# Nanobody mutations at a helical site on a Mycena protein

A surface that mixes leucine, alanine and glycine with charged side chains poses a double problem: a binder must cover the nonpolar atoms without stripping water from charges it cannot pair. The largely helical site considered here, on the bacteriophage T5 Orf172 DNA-binding domain-containing protein from Mycena, is such a surface. All structures and effects on binding are computed, not measured.

Target sequence: MHSLLRAALRAPPSPSDKAGTFYMYEIRPRQPNRPVRRAQAKLGRAKDPLKRKVQWFRKCRGQRQRWWCYWRVPFAAKFERLIHLHFKLRGAWLGRQPCDFCPTKHQEKYDLEACGGRAGVRAAVELYLGLLRWRILRVDM

Starting nanobody: QVQLQESGGGLVQAGGSLRLSCAASGSLSSNDVVGWYRQAPGKQREFVAISDSVISGAAGSVKGRFTISRDNAKNTVYLQMNSLEPEDTAVYYCNVGRGFREYWGQGTQVTVSA

Structure prediction before any mutation:
């Protein structure tokens, strides 16, 4: 196990960390049949995942979200940082990039192929929940 | 396209051990995400173990009893299952994630008697 991952697993959550959700979705064009150069996933946290889904839908009008699932977690900021570290270490992080569909530079986007696909993302998330001894409270969408 | 074939399932007494194998057609890459899942009757399919280029491990419910491994020369993924309990009874599935593709085997039955 990478020393950075071990340290992130062992670090206590910050005092301001709160229960919330960790979510993943695939970024898709709203236009049917528009070719995509690279399948991309967004991995993030929210207190209310349905509200977050609406917020992103309104902000990025040229794209839609194919939500796979989210998990309820006791310390959402810690979990988000751990999962981002994991996929950065896999080389899947796309960096801070301009969006083709809105003025926002998104920084939580990942190359889905480099993540190992939807199953690979889900399995990695659930492995870390087990390592933290947190219940797996997944909501499939 | 990758084809996966599980083997090694069967009937075993509680406390016993089994080793599951998953033969893959073609070469497995270190970038492939390999894993094991299981489904008991009336339950949803659940994660058992995963191995990728960053981490290998098993679900908390089987941690310390089940170990995932791979043999790249044989293009085979293994699940060593020790200290088996009746609650481990399920169909076990091998899974490989490669690029945009996800591949599943047909499954192998594991039955643990009291």
């Amino acid at each position: 196990m990478h020393s950075l991952l071990r340290a992130a697993l062992r670090a206590p959550p910050s005092p301001s960390d709160k229960a919330g959700t960790f979510y993943m979705y695939e970024i898709r064009p709203r236009q049917p049949n528009r070719p995509v150069r690279r399948a991309q996933a967004k991995l993030g946290r929210a207190k209310d995942p349905l509200k977050r889904k609406v917020q992103w839908f309104r902000k990025c009008r040229g794209q839609r979200q194919r939500w796979w699932c989210y998990w309820r977690v006791p310390f959402a900021a810690k979990f988000e940082r751990l999962i981002h570290l994991h996929f950065k270490l896999r080389g899947a992080w796309l960096g801070r990039q301009p969006c083709d569909f809105c003025p926002t530079k998104h920084q939580e986007k990942y190359d889905l192929e480099a993540c190992g696909g939807r199953a690979g993302v889900r399995a990695a998330v659930e492995l870390y929940l087990g390592l933290l001894r947190w219940r797996i409270l997944r909501v499939d969408m | 396209q990758v084809q996966l074939q599980e083997s090694g399932g069967g009937l075993v007494q509680a406390g016993g051990s089994l080793r599951l194998s998953c033969a893959a057609s073609g070469s497995l890459s270190s970038n492939d995400v390999v894993g094991w899942y299981r489904q008991a009757p009336g339950k949803q399919r659940e994660f058992v173990a995963i191995s990728d280029s960053v981490i290998s491990g098993a679900a908390g419910s089987v941690k310390g009893r089940f170990t995932i491994s791979r043999d790249n020369a044989k293009n085979t993924v293994y699940l060593q299952m020790n200290s088996l309990e009746p609650e481990d009874t399920a169909v076990y599935y091998c899974n490989v994630g490669r690029g945009f593709r996800e591949y599943w085997g047909q499954g192998t039955q594991v039955t643990v008697s009291a």

Numbering runs sequentially along each chain, without an antibody scheme, and residues belong to the nanobody unless marked as the target's. Each variant is made from, and compared with, the incumbent, the best design so far.

## D52L, A58E and E102D

In CDR2, D52 hydrogen-bonds to target H86 and forms a salt bridge with target R90, while A58 grazes target L127. In CDR3, E102 rests against target A119. The mutations are predicted to destabilize the complex greatly, and no reliable binding mode emerges. Leucine cannot replace aspartate's polar bonds, a plausible though unisolated cause.

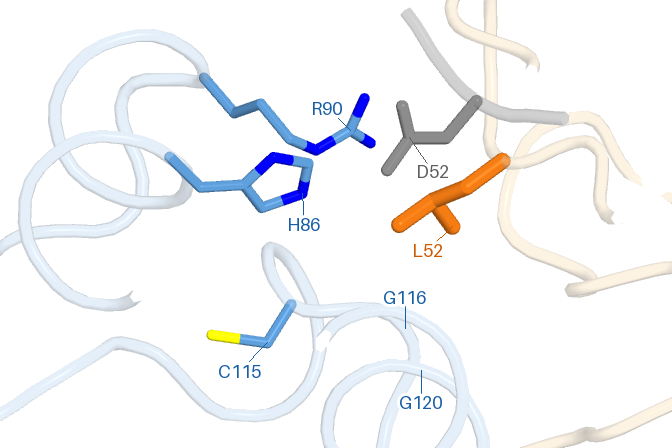
D52L near target H86 and R90, with the old side chain gray, the new one orange and target residues blue. Throughout, dashed lines are the polar contacts of just the one model drawn; a bond that most other predictions lack is treated as absent in the text.

## N31Q and R98K

N31 in CDR1 makes a backbone hydrogen bond with target R90, whereas R98 in CDR3 has no consistent partner. The modelled interface improves, and this variant becomes the incumbent. Q31 keeps the bond and K98 brushes target G116, which hardly explains the gain.

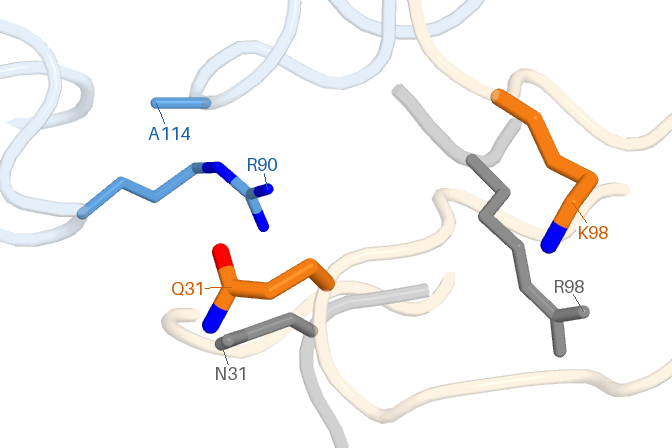
N31Q and R98K with target R90 and A114.

## G99L and E102G

G99 shares a main-chain hydrogen bond with target G117, and E102 touches target A119. A large predicted loss follows, leaving the nanobody's placement uncertain. Removing the glutamate side chain may cost packing, although leucine could also contribute.

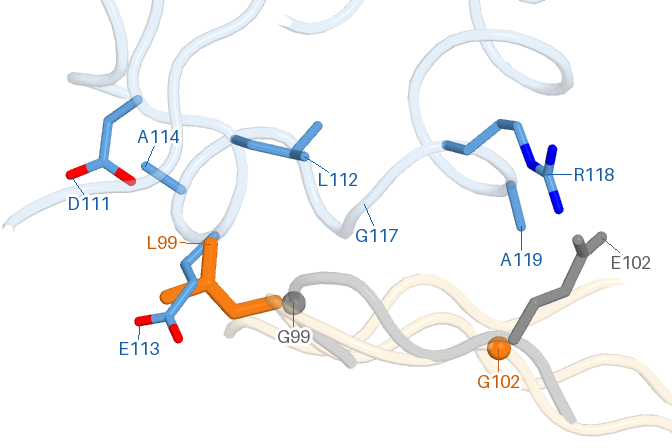
G99L and E102G, overlaid on the incumbent's pose, near target G117 and A119.

## D52V and F100Y

D52 bonds to target H86 and R90, while F100 lies against target A39 and L112. This pair is expected to reduce affinity sharply. No dependable structure results, but valine's inability to pair with arginine offers a likely reason.

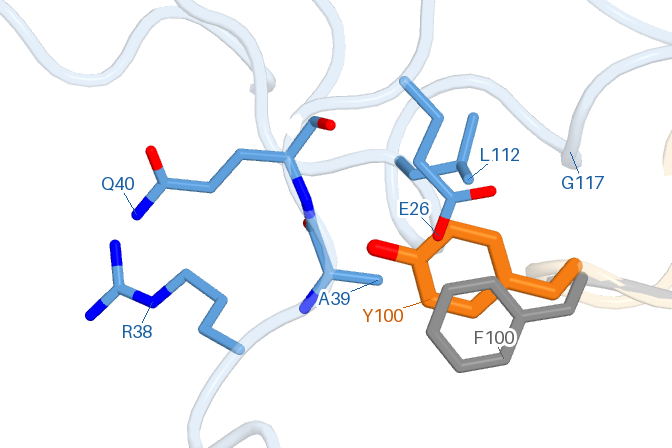
F100Y, overlaid on the incumbent's pose, near target A39 and L112.

## S53I, G99E and F100N

S53 hydrogen-bonds to target R90, G99 bonds to target G117, and F100 contacts target A39 and L112. The modelled interface deteriorates severely, with no settled orientation. Losing both a hydroxyl and a nonpolar ring may be responsible.

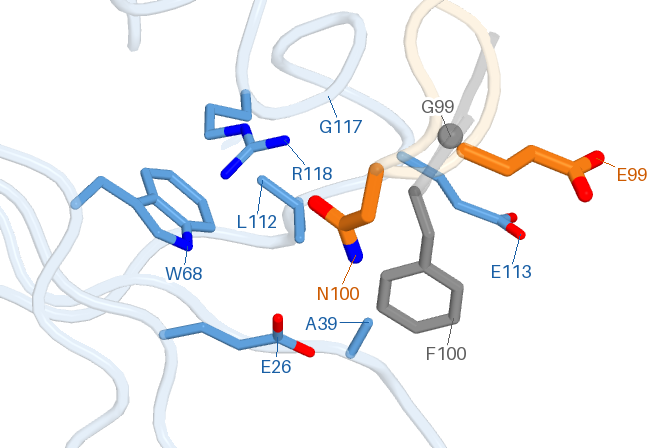
F100N and G99E, overlaid on the incumbent's pose, near target A39, L112 and G117.

## D52L and A58S

D52 engages target H86 and R90, and A58 skims target L127. The predicted loss is large, and the geometry is unresolved. Leucine at 52 has now fared badly with different companions, which casts suspicion on removing the carboxylate.

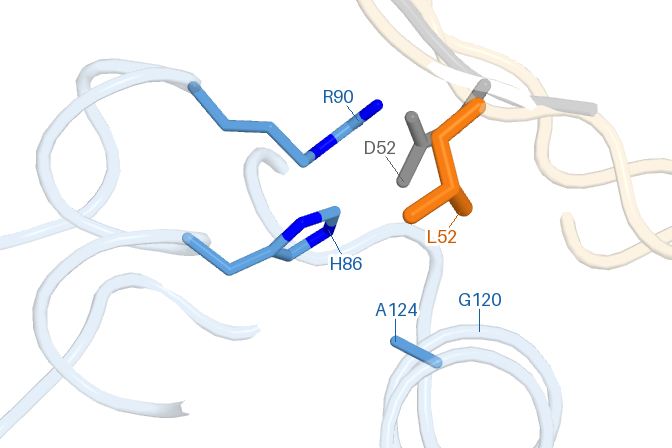
D52L, overlaid on the incumbent's pose, near target H86 and R90.

## V54I, I55L and F100V

V54 sits against target H86, L89 and R90, I55 against target L127 and Y128, and F100 against target A39 and L112. Together the mutations are predicted to stabilize the complex, and all are carried forward.

I54 and L55 keep the same partners, V100 meets target L112 and E113, and framework Y37 gains a hydrogen bond to target R122. Reshaping these side chains while keeping them nonpolar may refine the fit, though no single mutation can be credited.

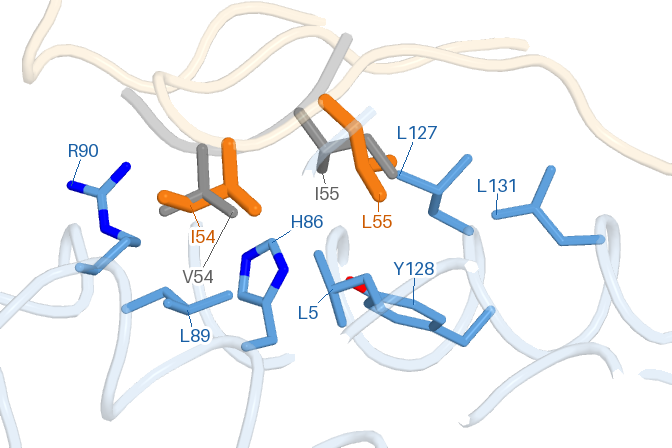
V54I and I55L with target H86, L89, R90, L127 and Y128.

## L55I, G99F and E102K

L55 contacts target L127 and Y128, and G99 bonds to target G117. E102, still beside target A119, now forms a salt bridge with target R122. The combination is expected to reduce affinity greatly and yields no trustworthy arrangement. Since earlier designs accommodate I55, likelier causes are repulsion between lysine and arginine or the added aromatic ring.

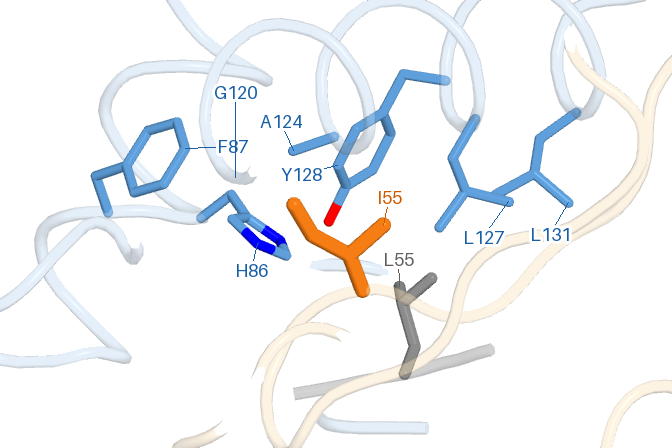
L55I, overlaid on the incumbent's pose, near target L127 and Y128.

## D52N, L55V and G57S

D52 pairs with target H86 and R90, L55 leans on target L127 and Y128, and G57 just reaches target L127. The modelled interface deteriorates steeply, and its contacts become uncertain. Asparagine preserves aspartate's shape without its charge, suggesting that the charge matters, although the other mutations confound the comparison.

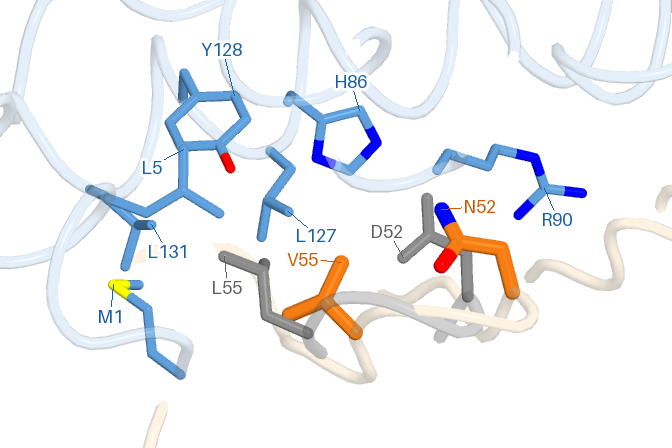
L55V and D52N with target H86, R90, L127 and Y128.

## G57A

G57 in CDR2 makes only glancing contact with target L127. Alanine brings a predicted gain and joins the incumbent. A57 now presses against that leucine, while L55 exchanges target Y128 for target H86. The methyl group probably buries more nonpolar surface and may also restrain the loop.

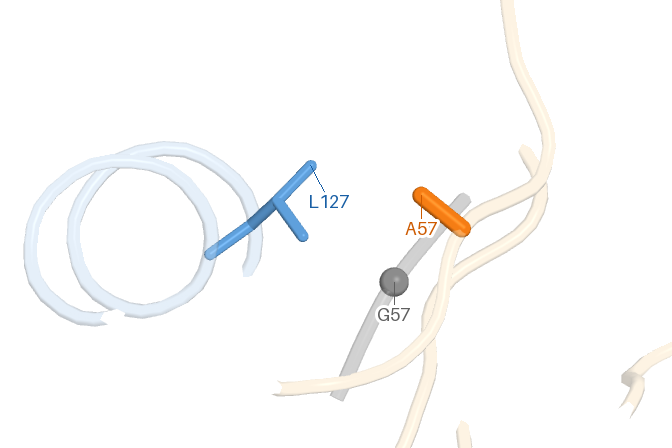
G57A with target L127.

## I50L, D52S and G97A

I50 in CDR2 covers target A123 and L127, D52 bonds to target H86 and R90, and G97 lightly touches target G116 and A119. These mutations are predicted to destabilize the complex severely, with no credible placement. Serine cannot form the salt bridge, consistent with the other losses involving position 52.

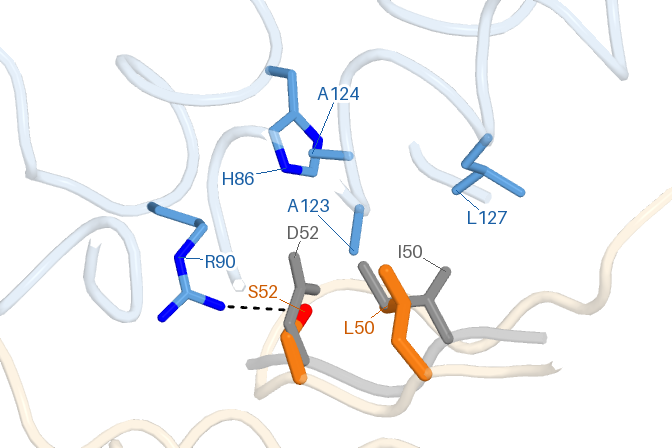
I50L and D52S with target H86, R90, A123 and L127.

## G99R

G99 hydrogen-bonds to the backbone of target G117. Predicted affinity is essentially unchanged, so the incumbent retains glycine. R99 preserves the bond, which needs only main-chain atoms, and adds contact with target E113. Bulk alone at 99 therefore seems unlikely to explain the earlier losses.

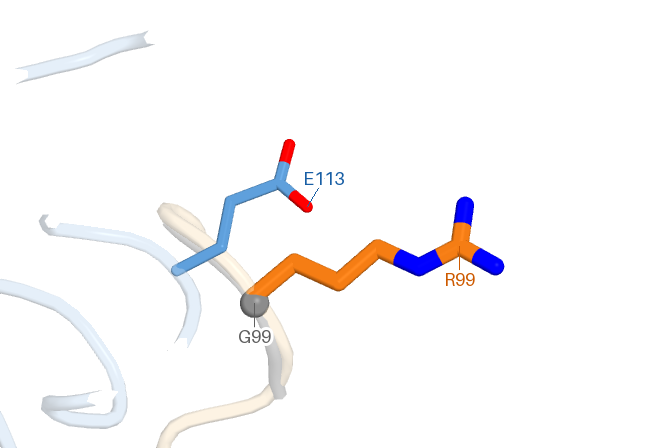
G99R with target E113.

## Q31I, I54V and V100I

Q31 has a backbone bond with target R90, I54 contacts target H86, L89 and R90, and V100 touches target L112 and E113. The result is a large predicted loss. Each new residue keeps those partners, but unmutated S53 loses its hydrogen bond to target R90. A subtle rearrangement around that arginine may be the cause.

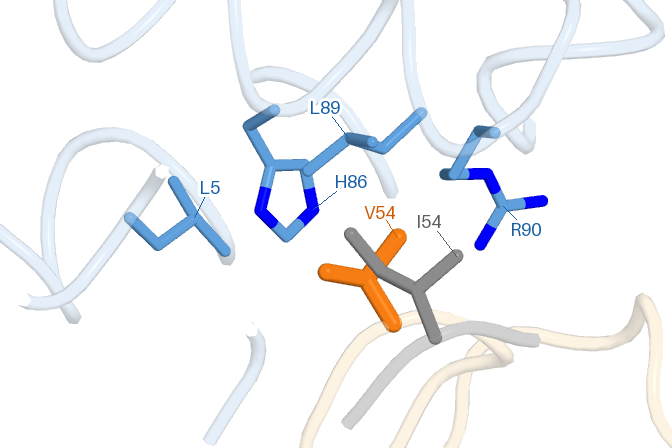
I54V with target H86, L89 and R90.

## I50E

I50 lies over target A123 and L127. Glutamate alone is expected to reduce affinity drastically, and no convincing complex is obtained. Burying a carboxylate against these nonpolar residues would probably cost hydration without supplying a compensating partner.

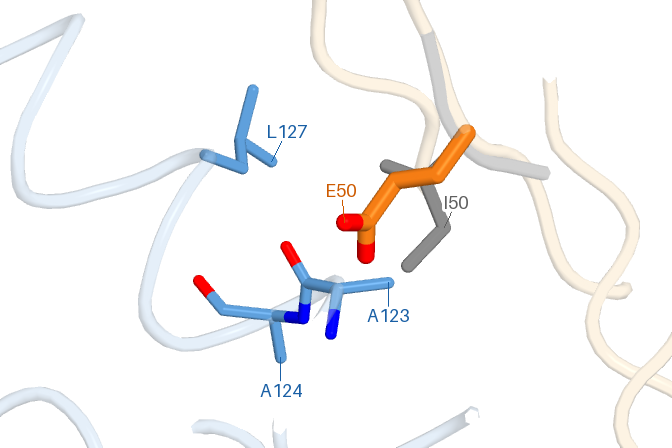
I50E, overlaid on the incumbent's pose, near target A123, A124 and L127.

## S53G, I54V and L55I

S53 bonds to target R90, I54 adjoins target H86, L89 and R90, and L55 meets target H86 and L127. The modelled interface deteriorates greatly.

G53 has no lasting contact, V54 keeps its neighbours, and I55 touches target M1, L127 and Y128. D52 trades its salt bridge and packing with target R90 for a backbone hydrogen bond, and framework F47 leaves target A123. Disruption around the arginine again seems likely, though I54V, shared with the earlier loss of the S53 bond, is never tested alone.

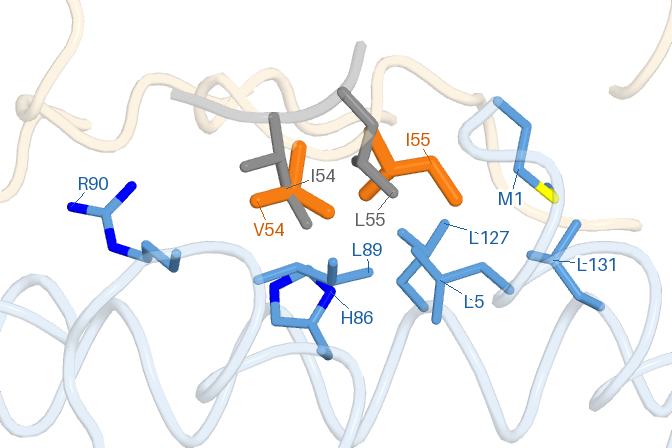
L55I and I54V with target M1, H86, L89, R90 and L127.

## E102Q

E102 contacts target A119 and pairs with the charge of target R122. Glutamine is predicted to destabilize the complex substantially. Q102 still touches target A119, but the salt bridge disappears and the nanobody shifts. V33 loses target G120, and F47 loses target A123 and L127, while L55 gains target L5 and Y128, and A57 gains target L131. Because glutamine nearly matches glutamate in size, the charge probably helps hold the orientation.

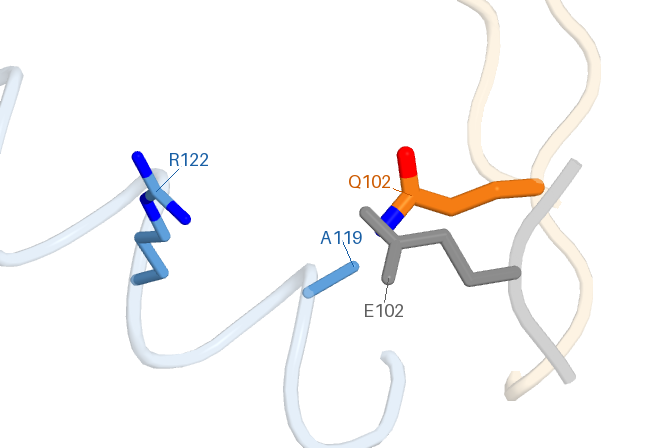
E102Q with target A119 and R122.

## N31Q, V54I, I55L, G57A, R98K and F100V together

The best design overall carries these mutations, with a large predicted gain over the start and a confidently modelled interface.

Final sequence: QVQLQESGGGLVQAGGSLRLSCAASGSLSSQDVVGWYRQAPGKQREFVAISDSILSAAAGSVKGRFTISRDNAKNTVYLQMNSLEPEDTAVYYCNVGKGVREYWGQGTQVTVSA

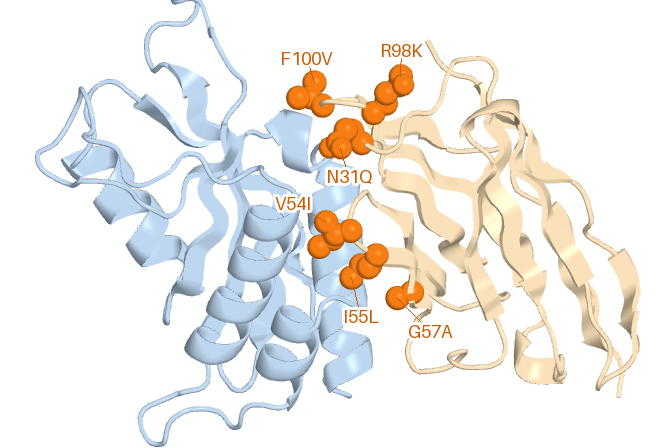
The final complex, with the target pale blue, the nanobody pale orange and side chains that differ from the start as orange spheres.

## What this target asks of a binder

The predictions favor acidic partners for the target's arginines. D52 pairs with target R90 and bonds to target H86, while S53 and a backbone bond involving Q31 also engage that arginine. E102 pairs with target R122, alongside Y37. The evidence for charge is direct at 102 and circumstantial at 52, which never changes alone.

They also favor nonpolar cover: F47, I50, L55 and a small alanine at 57 around target L127, I54 against target L89, and V100 against target L112. Among the retained mutations, only G57A shows its benefit in isolation. Position 99 contributes through its backbone and accepts glycine or arginine.

The models disfavor an acid at 50, neutralizing E102, and combinations that remove D52 or disturb the S53 bond. Even conservative nonpolar exchanges deserve caution when they unsettle the polar contacts around target R90.